The target was the chromophore lyase CpcT/CpeT (cpcT) from Paulinella chromatophora.

Target sequence: MSASLSQLVHQLSARFNNQQQAFDNPPLYAHIVVNCRPLVHLLPGSLLIEQSYAMDPLKPYRIRVLRAQTRDEKLIIFSYSLSDEQKYWGSVYEPERMLKIEEKDLQAIEGCNYIVRKKNSNFIGEVEPGCRCLVDRKGVTTYIVSKFELTNKGEMRTLDRGHNPVTHEQLWGSLGGVFEFNRTTDFSKEIPYDWIEEWKK

Starting antibody Fv, with heavy (HC) and light (LC) chains each numbered sequentially: VH: QVQLVQSGSELKKPGASVKVSCKASGYTFTSYDMNWVRQAPGQGLEWMGWINPRTGDTTYAQGFTGRFVFSLDTSVSTAYLQISSLKAEDTAVYYCAREWFSGYEDFDYWGQGTLVTVSS VL: DIQLTQSPSFLSASVGDRVTITCRASQGIDYYLAWYQQKPGKAPKLLIYWASTLQSGVPSRFSGSGSGTEFTLTISSLQPEDFATYYCQQYNNWPTFGGGTKVEIK

All structures and binding effects described here came from computational prediction, not from laboratory measurement.

The first mutant combined LC W50Y and T53N in CDR-L2, and predicted affinity was essentially unchanged. LC Trp50 had rested against target Ile115, Glu126 and Pro129 and hydrogen-bonded to the Val127 backbone. The tyrosine traded Ile115 for Glu128 and bonded to the Glu126 backbone instead, while LC Asn53, like the threonine before it, only grazed the target. Neither replacement was kept.

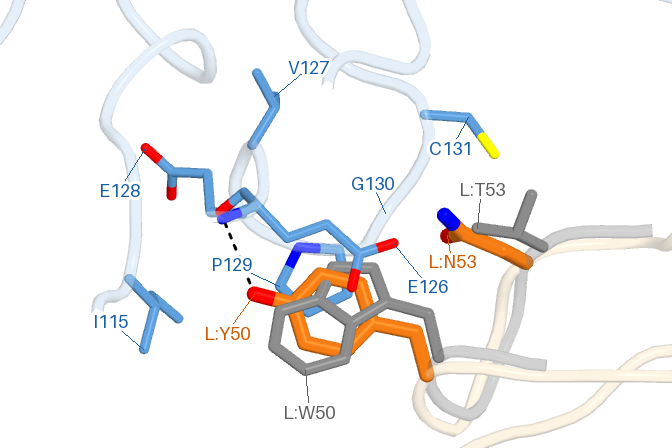
LC W50Y and T53N beside target Ile115 and Glu126 through Cys131, with old side chains gray, new ones orange and target residues blue. Only one of the repeated predictions is pictured each time, with dashes for its possible hydrogen bonds; a bond that most other predictions lack is treated as absent in the text.

HC E105Q, in CDR-H3, also left predicted affinity about where it was. Removing the charge cost the salt bridge to target Lys147, and the glutamine found no lasting partner. HC Trp100 settled against that lysine, which may have compensated. The starting sequence remained the working design.

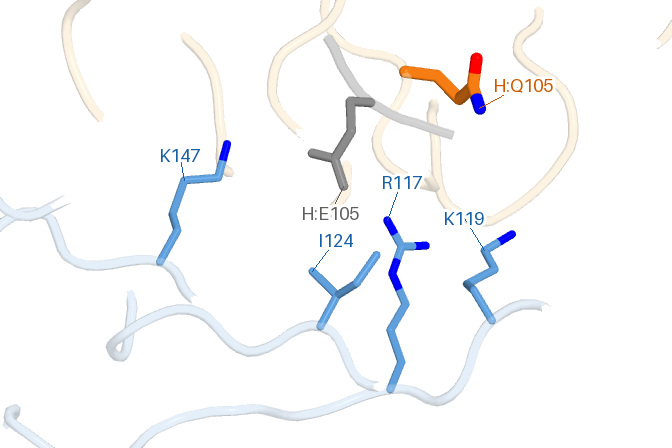
HC E105Q with target Arg117, Lys119, Ile124 and Lys147.

Pairing LC W50Y with T53I gave much lower predicted affinity, and the pair was dropped. The isoleucine reached target Val145, but LC Tyr50 made no backbone hydrogen bond and LC Ser52 lost its bond to target Gly130. Only position 53 distinguished this from the first mutant, suggesting that a branched, nonpolar side chain there unsettled the loop's polar contacts.

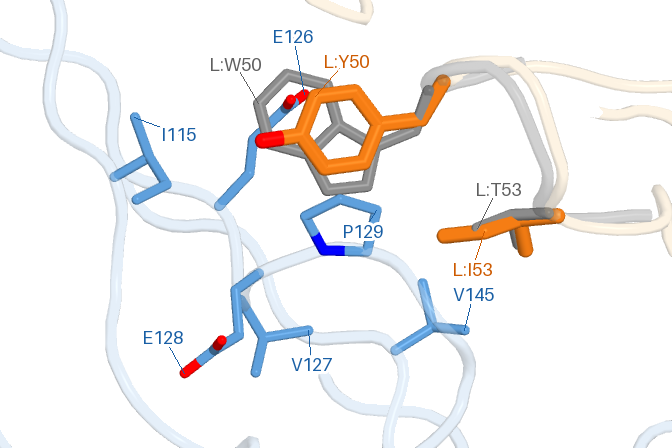
LC W50Y and T53I near target Ile115, Glu126 through Pro129, and Val145.

With LC W50Y alone, predicted affinity was slightly higher. The tyrosine lay along target Glu126, Glu128 and Pro129 and, unlike in either double mutant, preserved the hydrogen bond to the Val127 backbone. The smaller ring seemed to suit this stretch when LC Thr53 was left in place. This became the working design.

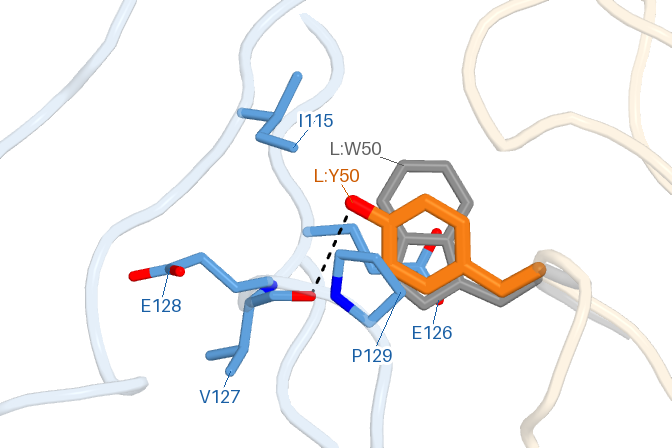
LC W50Y with target Ile115 and Glu126 through Pro129.

Next came HC W100D and F101W in CDR-H3, for which predicted affinity was far lower. HC Trp100 had covered target Lys147 and Leu159, and HC Phe101 had sat among Lys147, Phe148, Glu149, Arg157 and Val178. The mutant could not be placed reliably on the target, so there were no new contacts to read. Putting a carboxylate on a partly greasy surface was a plausible cause, though the replacements were not separated. Both were discarded.

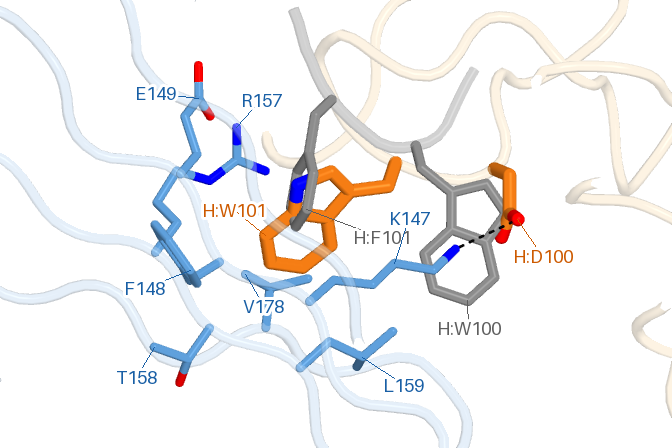
HC W100D and F101W with target Lys147 through Glu149, Arg157 through Leu159, and Val178.

The CDR-H1 replacement HC S31T lowered predicted affinity and was not retained. Threonine kept the serine's hydrogen bonds to target Arg157 and Glu180 and added a contact with Val178, so the contacts did not explain the loss.

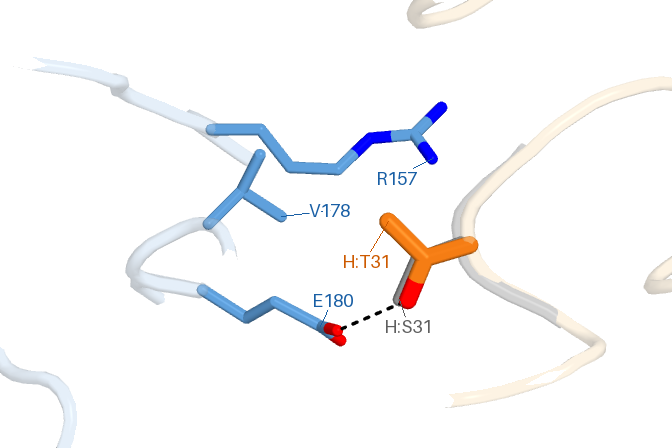
HC S31T beside target Arg157, Val178 and Glu180.

A broader change to CDR-H3 combined HC E99G, W100F, F101W, S102P and D106E, and predicted affinity came out much higher. HC Phe100 took over most of the site previously held by HC Phe101, contacting target Lys147, Phe148, Arg157, Leu159 and Val178, with its backbone bonded to Arg157. The long lysine and arginine side chains offer hydrocarbon surface to a ring, much as leucine and valine do.

HC Trp101 spread onto target Ile124, Gly125 and Glu126 and bonded to the Phe148 backbone. HC Glu106 formed a salt bridge with Lys147 that the shorter aspartate had not made. HC Gly99 stayed off the target, and HC Pro102 gave up the serine's hydrogen bond to Glu149. The gain probably reflected a reseating of the loop, with no single replacement isolated. All five entered the working design.

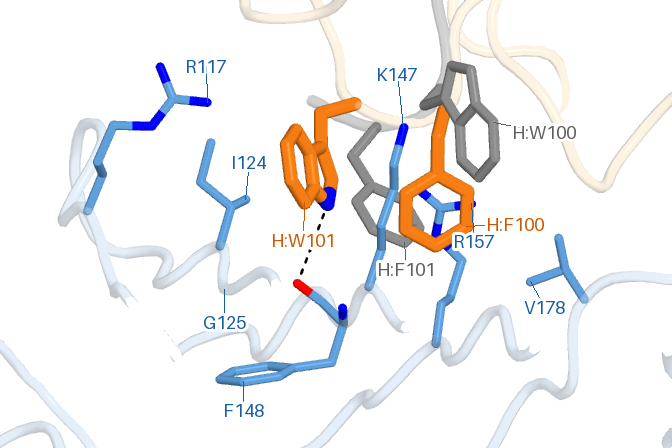
HC W100F and F101W among target Arg117, Ile124, Gly125, Lys147, Phe148, Arg157 and Val178.

HC G99H with P102S made predicted affinity far lower. HC Ser102 hydrogen-bonded to target Asn122 and Glu149, whereas proline had only brushed Glu149, and HC His99 made no stable contact. However, the binder shifted, and HC Ser31 and Tyr32 came away from target Val178. Added bulk at 99 or the loss of proline may have reshaped the loop, outweighing the new bonds. The working design stood.

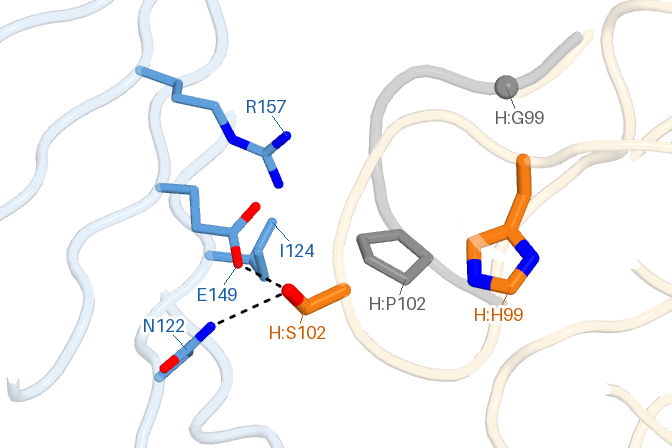
HC G99H and P102S with target Asn122, Ile124, Glu149 and Arg157.

HC E105Y made no appreciable difference to predicted affinity and was set aside. The ring leaned on target Lys147 in place of the salt bridge. The binder moved, gaining a salt bridge from HC Arg54 to target Glu180 but losing CDR-H1 contacts with Arg157 and Val178, apparently an even exchange.

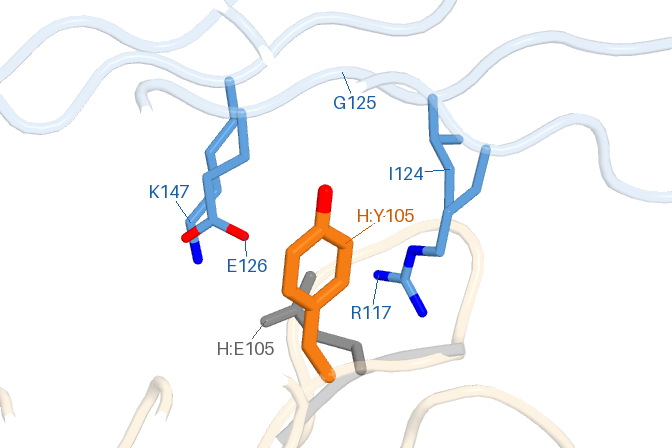
HC E105Y near target Arg117, Ile124 through Glu126, and Lys147.

The following mutant carried HC W101Y and P102G together with LC Y31W in CDR-L1, and its predicted affinity was higher. Like the tryptophan, HC Tyr101 touched target Ile124, but it now lay against Glu149 and hydrogen-bonded to Asn122 and the Lys119 backbone, a setting suited to a ring with a polar tip. HC Gly102 had no stable contact but may have freed the loop to adjust. LC Trp31 stayed on target Pro129, and HC Arg54 gained a salt bridge to Glu149. The three replacements were carried forward together.

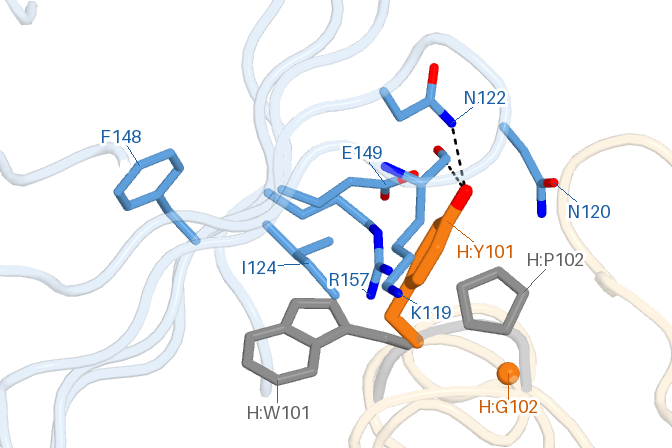
HC W101Y and P102G with target Lys119, Asn120, Asn122, Ile124, Phe148, Glu149 and Arg157.

The reversion LC W31Y yielded slightly lower predicted affinity. Either ring rested on target Pro129, though the broader indole perhaps covered it better. LC Trp31 was kept, and its small effect implied that the HC pair had also contributed to the preceding gain.

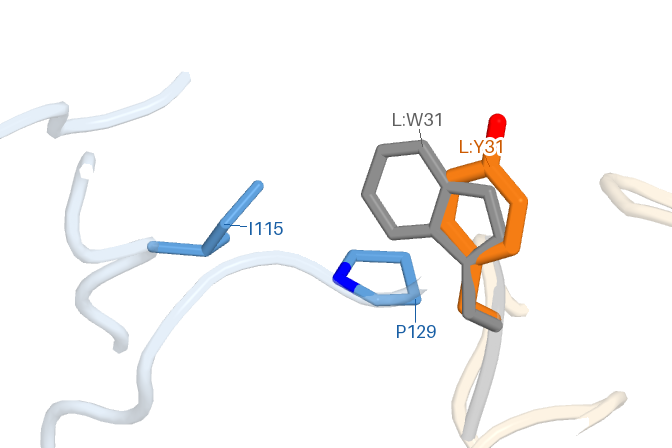
LC W31Y beside target Ile115 and Pro129.

When HC E105Y and Y109S were combined with LC W31Y, predicted affinity held roughly level. HC Glu105 had paired with target Lys147 while sitting near the like-charged Glu126. The tyrosine contacted both, along with Ile124, and bonded to the Gly125 backbone. HC position 109, at the end of CDR-H3, had no persistent contact either way, and LC Tyr31 remained on target Pro129. The new packing may have offset the lost salt bridge and the smaller LC ring. The mutant was not adopted.

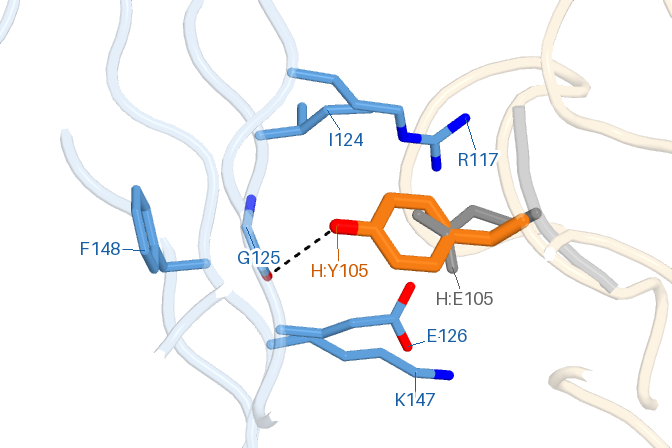
HC E105Y with target Arg117, Ile124 through Glu126, Lys147 and Phe148.

On its own, HC F100Q sent predicted affinity far lower. Glutamine merely skimmed target Lys147, Arg157, Leu159 and Val178, where the phenyl ring had been firmly seated, and the backbone bond to Arg157 disappeared. HC Ser31 and Tyr32 also lost Val178, suggesting that the ring anchored its neighbors too. HC Phe100 stayed.

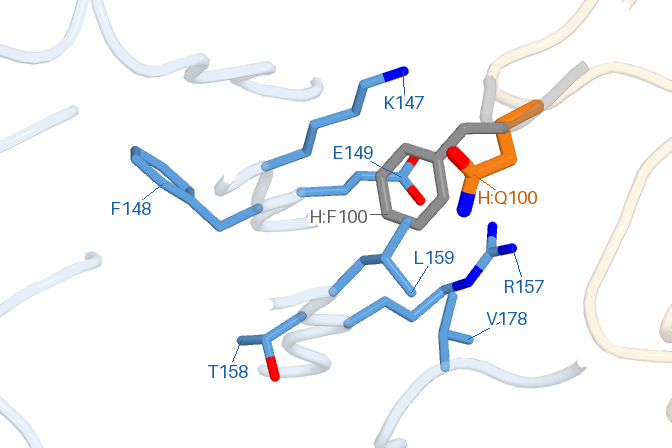
HC F100Q among target Lys147 through Glu149, Arg157 through Leu159, and Val178.

For HC E105Y with LC T53R, predicted affinity was slightly lower. LC Arg53 kept the threonine's contacts with target Cys131 and Tyr143, reached Val145 and formed a salt bridge with Glu126. HC Tyr105 again exchanged its Lys147 salt bridge for packing and a bond to the Gly125 backbone. Meanwhile HC Phe100 lost target Leu159, which may have outweighed the additions. Neither replacement was taken up.

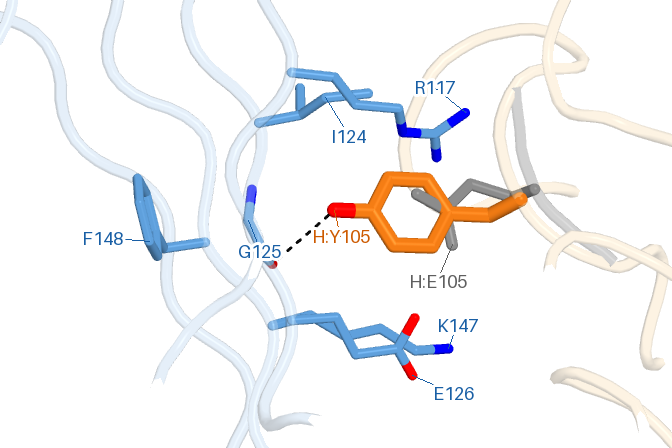
HC E105Y shown against target Arg117, Ile124 through Glu126, Lys147 and Phe148.

The best design overall carried HC E99G, W100F, F101Y, S102G and D106E, with LC Y31W and W50Y. Its interface was modelled with confidence, and its predicted affinity was much higher than that of the starting design.

Final sequence: VH: QVQLVQSGSELKKPGASVKVSCKASGYTFTSYDMNWVRQAPGQGLEWMGWINPRTGDTTYAQGFTGRFVFSLDTSVSTAYLQISSLKAEDTAVYYCARGFYGGYEEFDYWGQGTLVTVSS VL: DIQLTQSPSFLSASVGDRVTITCRASQGIDWYLAWYQQKPGKAPKLLIYYASTLQSGVPSRFSGSGSGTEFTLTISSLQPEDFATYYCQQYNNWPTFGGGTKVEIK

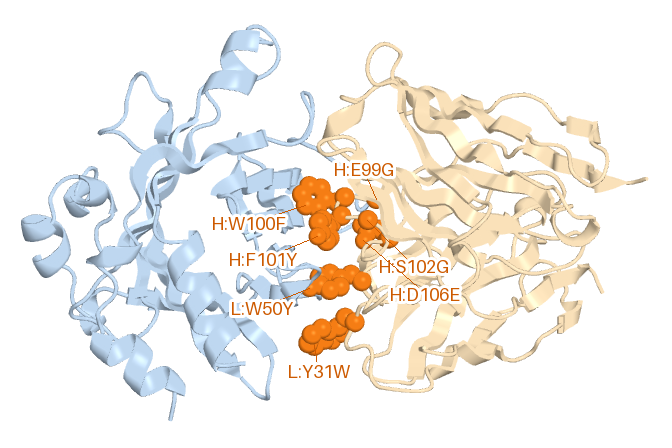
The final complex, with the target pale blue, the binder pale orange and side chains that differ from the start as orange spheres.

Above all, the predictions favored an aromatic ring on the target patch formed by Lys147, Phe148, Arg157, Leu159 and Val178, best supplied by HC Phe100. Beside it they favored HC Tyr101, reaching target Ile124 and Asn122, in a loop with glycines at HC 99 and 102, although these were only tested in combinations. HC Glu105 and Glu106 paired with target Lys147, but the charge at 105 was dispensable. HC Ser31 supplied hydrogen bonds to target Arg157 and Glu180, while LC Tyr50 and Trp31 each gave a small predicted advantage around Pro129.

The predictions disfavored a polar residue in place of the ring at HC 100, threonine at HC 31, isoleucine at LC 53 alongside Tyr50, and HC His99 combined with Ser102. Extra hydrogen bonds or salt bridges brought no predicted benefit when packing on target Leu159 or Val178 was lost in the exchange.